Interviewer: The binder covers an exposed strand, a neighbouring helix and the tail of an exonuclease from Actinomycetota. The target sequence is MRAYLDIETSFSNELTVIGFYIADNGTLIQMIGEEITPDTLMGHLDGVTTIYTYNGNRFDLPMIRQCLGVNLRKGFESRDLMYDCWKRNLKGGLKVVEQTLGIARSIFGRGEDDPRILWRRYRLHRSLDALERLLEYNREDTLNLVLLEKCLEEGRRGDEVSCSAPVDSYLRLI

The 63-residue minibinder starts as MSEDGRPDLVAIVTARADSVAAFIANKAAQGYELIEKRILREERDDGVLWQRVRLAFVRRPRR

In silico complex, binder last:
């Protein structure tokens, strides 16, 4: 199965959220805080063969190894979509590439929406609204990888953005 | 079970209702007993029910 993975971290470089979209069964899973352990992570990846990320070879996978002692490059094929973007001269962070391709997002992860600030508001002030917003940010980063991979497979450039309608419709529901 | 009765596994799962049920069944096969299913949102679209749920589990003791 294919999994699209994105993490969030705190100001202390702790894992705060791990999001997975399991494309073959249309399931989004988000793990939060202390529930993130080596056993729970590997349990969710049962049957997965390929992990898609954006810049994950340099950030997400090393951070998971650092925090959990789990090396996801062992036992999984790693598809870091940032390299595929570079081949198309699509440079920059995920949000820059999204803007170039016309992939929409609602939460930009800056200012009061910085995921580290949202996590701190949740943990120190028990703000459930901050947690919900952090989860929506992680959801968008995760699901936008599906749209990005689809655009790259279709040979899309910045002037023509059209992902498959069934994928778009389902992703808007979840 | 954790010391405070805290669950051993918590996840937010967003999927079709049958996929949520399959997720729960797969966790049961891994030795996790479901202790809470809280539906955060449901929608029916074109006859298909899908859910956003908070799921909490405990690892079953071995016999």
């Amino acid at each position: 199965m294919r999994a699209y993975l994105d993490i969030e971290t705190s100001f202390s470089n702790e894992l705060t959220v791990i999001g997975f979209y399991i494309a073959d069964n249309g399931t989004l899973i988000q793990m939060i805080g202390e529930e993130i352990t080596p056993d729970t992570l590997m349990g969710h990846l049962d049957g997965v063969t390929t992990i898609y990320t954006y810049n994950g070879n340099r950030f997400d996978l090393p951070m998971i190894r650092q925090c959990l002692g789990v090396n996801l490059r062992k036992g999984f094929e790693s598809r870091d979509l940032m390299y595929d973007c570079w081949k198309r001269n699509l440079k920059g962070g995920l949000k820059v590439v999204e803007q170039t391709l016309g992939i929409a997002r609602s939460i930009f992860g800056r200012g009061e929406d910085d995921p580290r600030i949202l996590w701190r508001r949740y943990r120190l002030h028990r703000s459930l609204d901050a947690l919900e917003r952090l989860l929506e940010y992680n959801r968008e980063d995760t699901l936008n990888l599906v749209l990005l991979e689809k655009c790259l497979e279709e040979g899309r450039r910045g002037d023509e953005v059209s992902c498959s309608a069934p994928v778009d419709s389902y992703l808007r529901l979840i | 079970m954790s010391e405070d009765g805290r669950p051993d596994l918590v996840a937010i799962v967003t999927a079709r209702a049958d996929s949520v049920a399959a997720f729960i069944a797969n966790k049961a096969a891994q030795g996790y007993e479901l202790i809470e299913k809280r539906i955060l949102r449901e929608e029916r679209d074109d006859g298909v029910l899908w859910q956003r749920v908070r799921l909490a589990f405990v690892r079953r003791p071995r016999r």

How do they meet?

Designer: Binder I12 and T14 pair their backbones with target Q30 and L28, while binder L9 and F23 rest against target H44. Every structure and binding verdict here is computed, not measured.

Interviewer: Take N26K, in the binder's helix, where the asparagine has no lasting target contact.

Designer: Predicted affinity is essentially unchanged. The lysine hydrogen-bonds to the backbone of target D46, apparently to little benefit, so the parent stays.

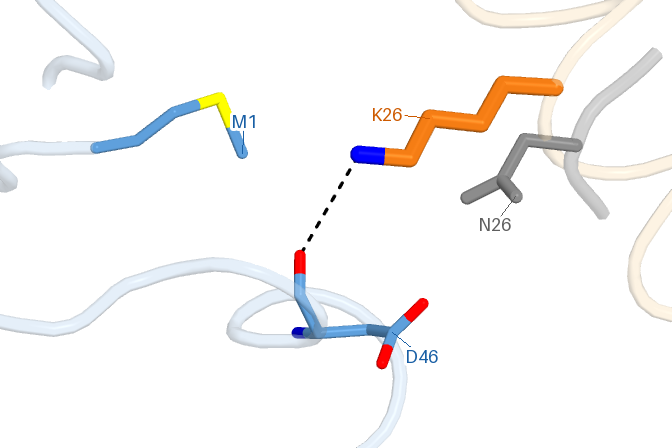
N26K near target M1 and D46, with the old side chain gray, the new one orange and target residues blue. Throughout, dashed lines are the polar contacts of just the one model drawn; the text follows the consensus of the predictions, so the two can differ.

Interviewer: What about W50I? This third-strand tryptophan lies against target L173 and I174.

Designer: The modelled interaction gets stronger, making this the parent. The isoleucine holds no contact, but the binder shifts. Its D8 forms a salt bridge with target R126, its L9 leaves target T40 and H44 for L131, and its V10 pairs with target I32's backbone. The gain probably comes from that repositioning.

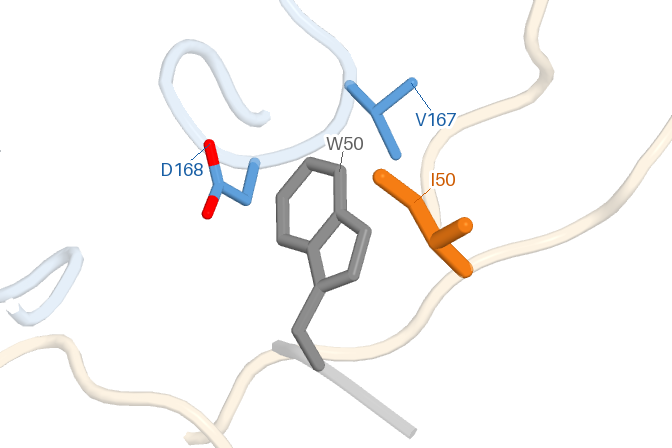
W50I near target V167 and D168, with the old binder overlaid on the new pose.

Interviewer: R41A removes a second-strand arginine that has no regular partner on the target.

Designer: It ranks level with the parent and is set aside. Alanine makes no contact either.

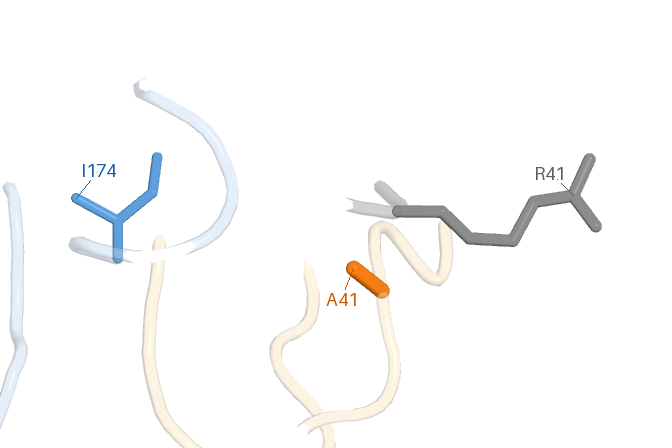
R41A near target I174.

Interviewer: And E42Q, next door, where the glutamate grazes target Y170?

Designer: The modelled interaction holds steady, so we keep the parent. Glutamine has no lasting contact, and the charge seems unimportant here.

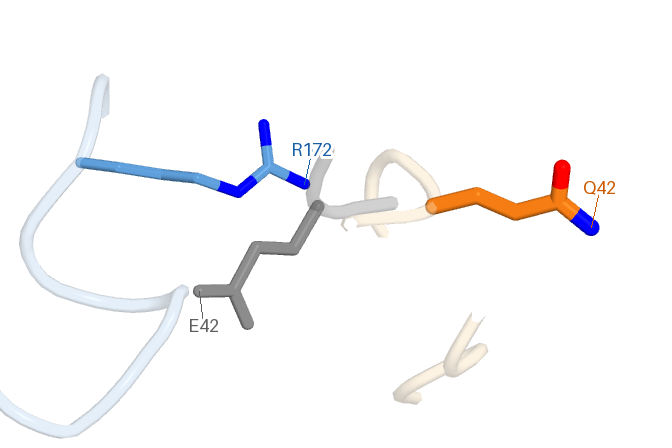
E42Q near target R172, with the old binder overlaid on the new pose.

Interviewer: Suppose we combine G5P, L9V, R41S and I50W. Of the old residues, only L9 engages the target, at L131.

Designer: That is expected to be a far weaker binder, and we drop it. It has no reliable pose. Shortening the leucine or stiffening the loop with proline could hurt, but the four mutations cannot be separated.

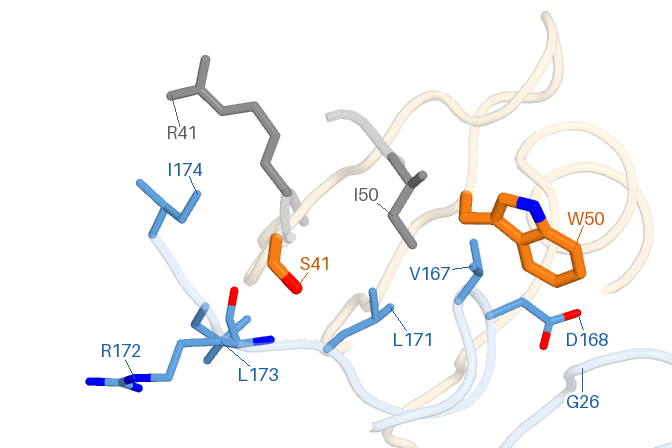
I50W and R41S near target V167, D168 and L171 to I174, overlaid on the parent's pose.

Interviewer: How about M1F with I50Q? Neither old residue keeps hold of the target.

Designer: Predicted affinity is lower, and the parent stands. The replacements make no contact either, while binder D8 loses its salt bridge to target R126. That loss may matter, though either mutation could be responsible.

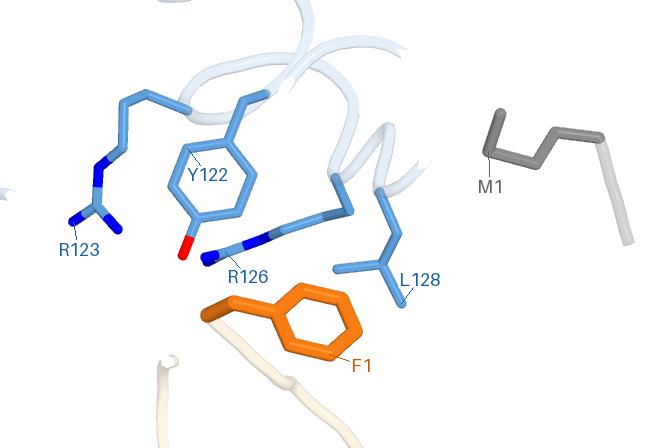
M1F near target Y122, R123, R126 and L128, with the old binder overlaid on the new pose.

Interviewer: A11L changes a first-strand alanine that just brushes target Q30 and I32.

Designer: This candidate ranks far higher and becomes the parent. Leucine reaches target M31 and H44. In this pose, the longer nonpolar side chain likely fills space that alanine leaves open beside the paired strands.

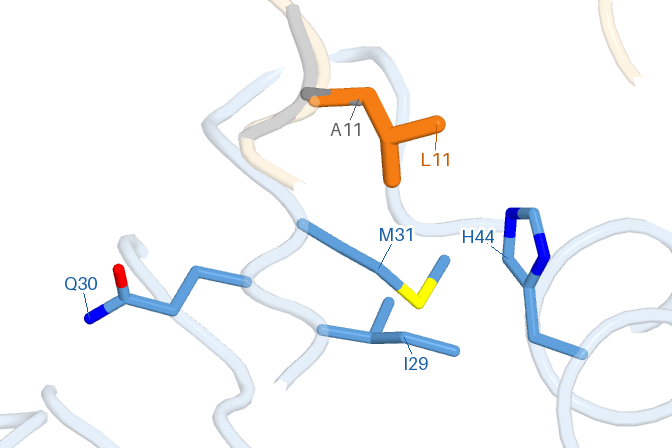
A11L among target I29, Q30, M31 and H44.

Interviewer: Consider E42I with E43F. Binder E42 is now clear of the target, and E43 skims target S169 and L173.

Designer: Predicted affinity hardly moves, so neither is kept. Isoleucine finds no partner, and phenylalanine only grazes target L171 and R172, probably burying little surface. Binder F23 loses its contact with target T27, and binder K27 its hydrogen bond to target H44.

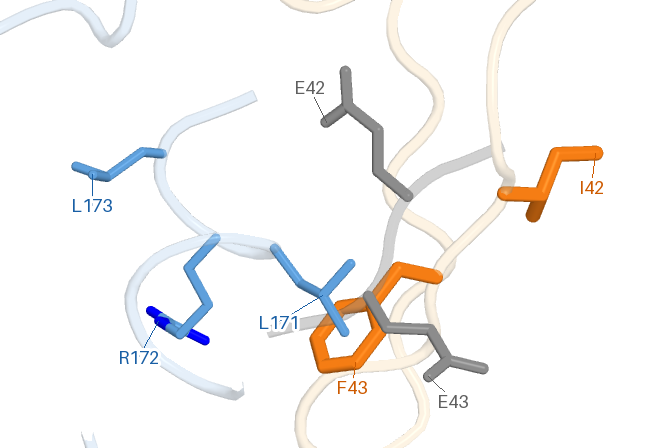
E42I and E43F near target L171, R172 and L173.

Interviewer: And E43D alone, shortening that same lightly touching glutamate?

Designer: It ranks alongside the parent, which stays. Aspartate brushes target S169 and R172, and the same two helix contacts disappear, suggesting they carry little weight.

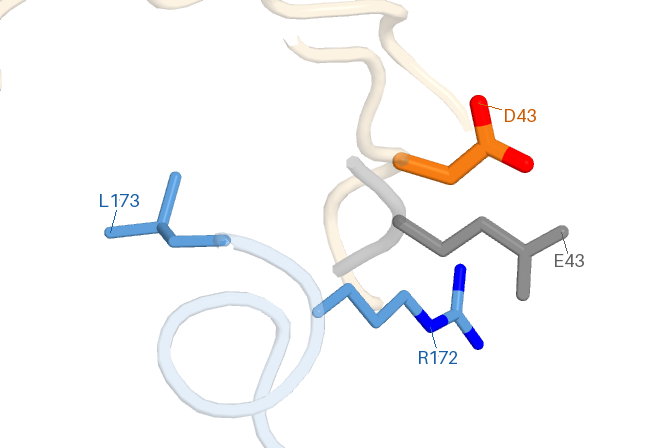
E43D near target R172 and L173.

Interviewer: What of V10S with I50W? The valine pairs with target I32's backbone and leans on target E35, while the isoleucine has no partner.

Designer: The modelled interaction gets stronger, and this becomes the parent. Serine hydrogen-bonds to target E35, and tryptophan settles against target P166, V167 and Y170. The binder shifts again: its L9 returns to target T40 and H44, and its D8 gives up salt bridges to target R123 and R126. Neither mutation can take sole credit, but tryptophan's value seems to depend on the pose and the surrounding sequence.

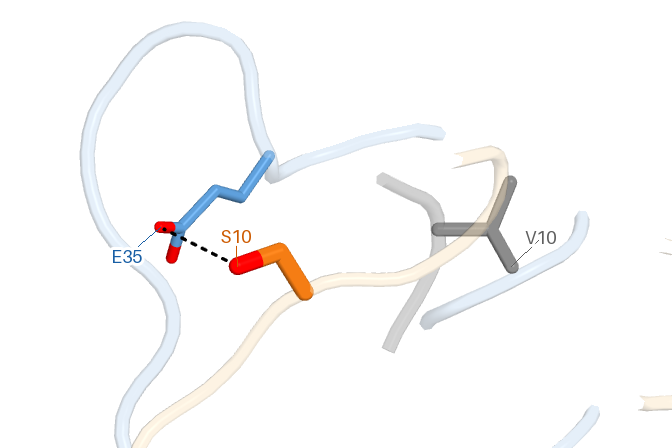
V10S beside target E35, with the old binder overlaid on the new pose.

Interviewer: Try L11G, A21E, N26D and E43N together. Binder L11 now only skims target I29, Q30, E35 and H44, and binder E43 rests on target I174. The two helix residues have no contacts.

Designer: Predicted affinity is higher, so all four carry forward. Asparagine lies against target Y170 and hydrogen-bonds to it. Glycine makes only glancing contacts, and the new helix residues make none. Binder R6 gains target E34, and binder S10 a backbone hydrogen bond to target H44, though binder S19 loses its bond to target N25. Leucine may be dispensable once the shift loosens its packing, but no mutation is isolated here.

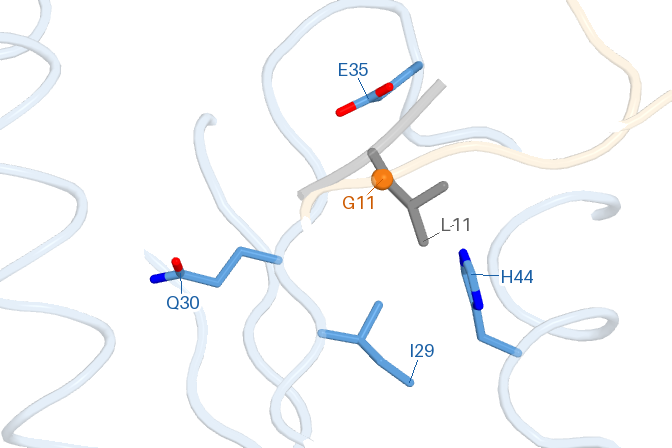
L11G near target I29, Q30, E35 and H44.

Interviewer: What happens with S10H, I12Q, N43Y and R54K? Binder S10 bonds to target E35 and H44, and binder I12 pairs with target Q30 and rests on I32. Binder N43 holds target Y170, and binder R54 forms a salt bridge with target E35.

Designer: The candidate ranks far lower and is discarded. No dependable pose emerges. Disturbing four contact residues at once plausibly undoes the fit, without showing which matters most.

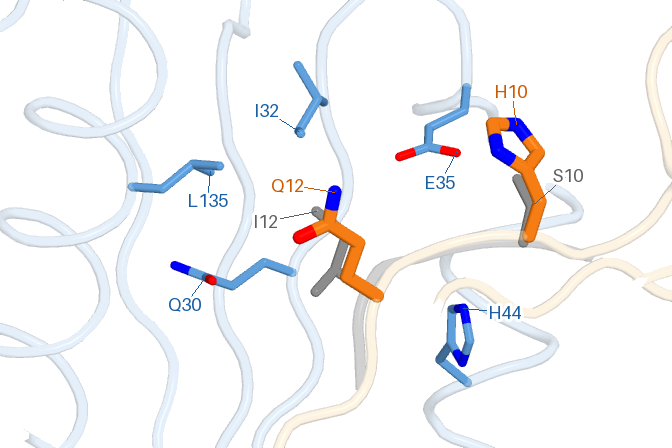
I12Q and S10H near target Q30, I32, E35, H44 and L135, overlaid on the parent's pose.

Interviewer: S19A removes a helix hydroxyl that now just grazes target N25 and T27.

Designer: There is no real change in predicted affinity, and the parent remains. Alanine brushes the same residues, so the hydroxyl seems expendable. Binder R6 also loses touch with target E34.

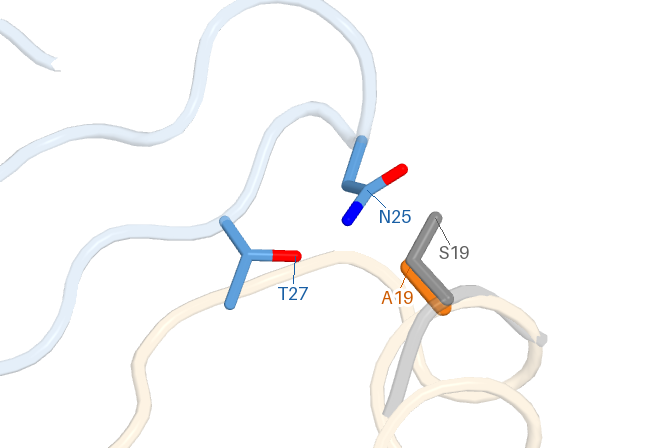
S19A beside target N25 and T27.

Interviewer: How do K27Y and Q30Y fare in the binder's helix? The lysine hydrogen-bonds to target G43's backbone, and the glutamine to target D46.

Designer: The modelled interaction gets much weaker, so the parent stays. The binder cannot be placed with confidence. Rigid rings may be unable to reproduce the bonds these flexible polar side chains make, though one mutation could account for it all.

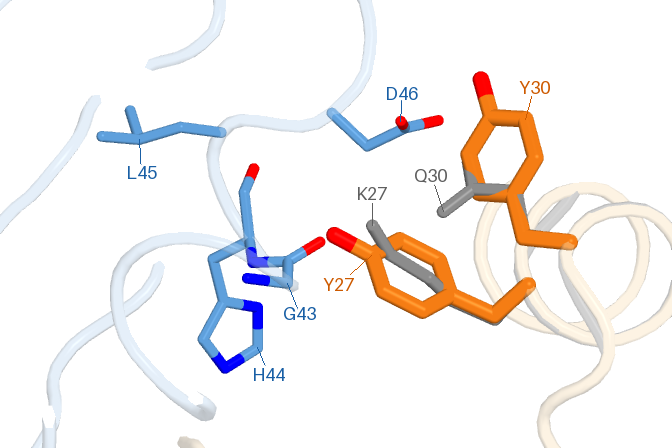
K27Y and Q30Y near target G43, H44, L45 and D46, overlaid on the parent's pose.

Interviewer: And W50F with R52F? The tryptophan lies on target D168, Y170 and L171. The arginine forms a salt bridge with target E132 and touches I174, but sits near the like charge of target R139.

Designer: We expect a far weaker binder and keep the parent. The pose is uncertain. Losing the salt bridge, shrinking the ring, or both may outweigh any relief from charge repulsion.

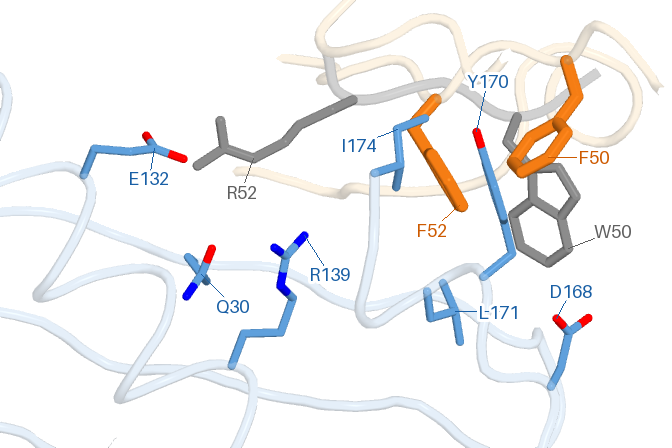
W50F and R52F near target E132, R139, D168, Y170, L171 and I174, overlaid on the parent's pose.

Interviewer: A15Y enlarges a first-strand alanine that sits against target T27.

Designer: Predicted affinity is far lower, and the mutation is not kept. No trustworthy pose appears. Tyrosine is probably too bulky where the two strands come so close.

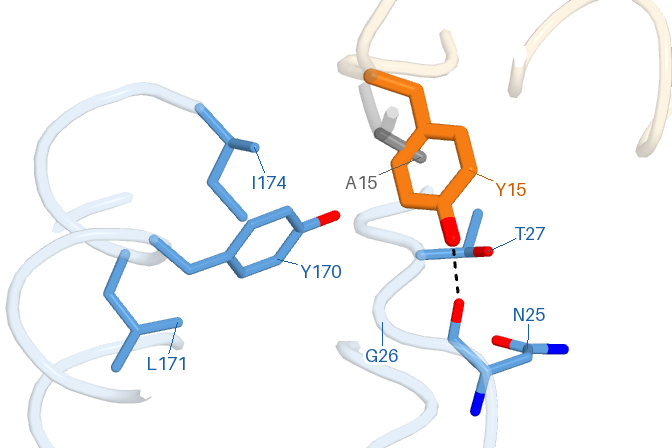
A15Y near target N25, G26, T27, Y170, L171 and I174.

Interviewer: Which design comes out best?

Designer: The candidate that adds L11G, A21E, N26D and E43N. It also carries V10S, with tryptophan back at position 50. It ranks far above the start, with a confidently predicted interface, and its sequence is MSEDGRPDLSGIVTARADSVEAFIADKAAQGYELIEKRILRENRDDGVLWQRVRLAFVRRPRR

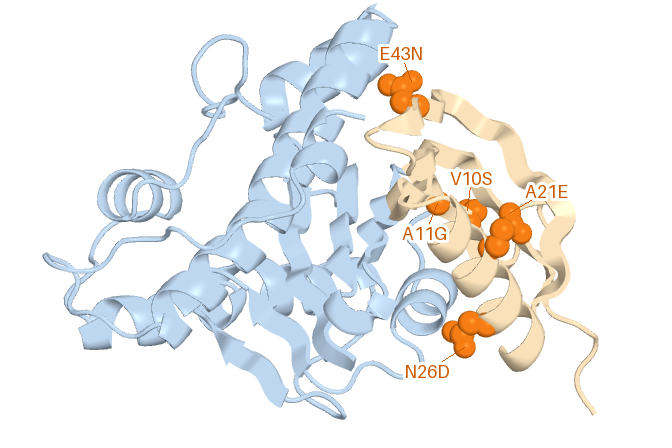
The final complex, with the target pale blue, the binder pale orange and side chains that differ from the start as orange spheres.

Interviewer: So what does this target want from a binder?

Designer: The predictions favor a strand that pairs with target L28 and Q30 through binder T14 and I12, with a small residue at binder position 15. Along that strand, nonpolar binder L9 covers target T40, G43 and H44, and the small hydroxyl of binder S10 meets target E35. Binder position 11 depends on the pose: leucine helps where it can pack, yet the best design has glycine.

Around that strand, they favor flexible polar side chains at binder positions 27 and 30, facing target G43 and D46, and arginines at binder positions 52 and 54, facing target E132 and E35. Binder N43 and the broad ring of binder W50 hold the tail around target Y170. Most of these preferences rest on contacts and grouped mutations, so they are tentative individually.

Avoid bulk against target T27, rings replacing the polar contacts at binder positions 27, 30 and 52, and changing several working contacts at once. Lone mutations at the fringe of the interface mostly leave predicted affinity where it is.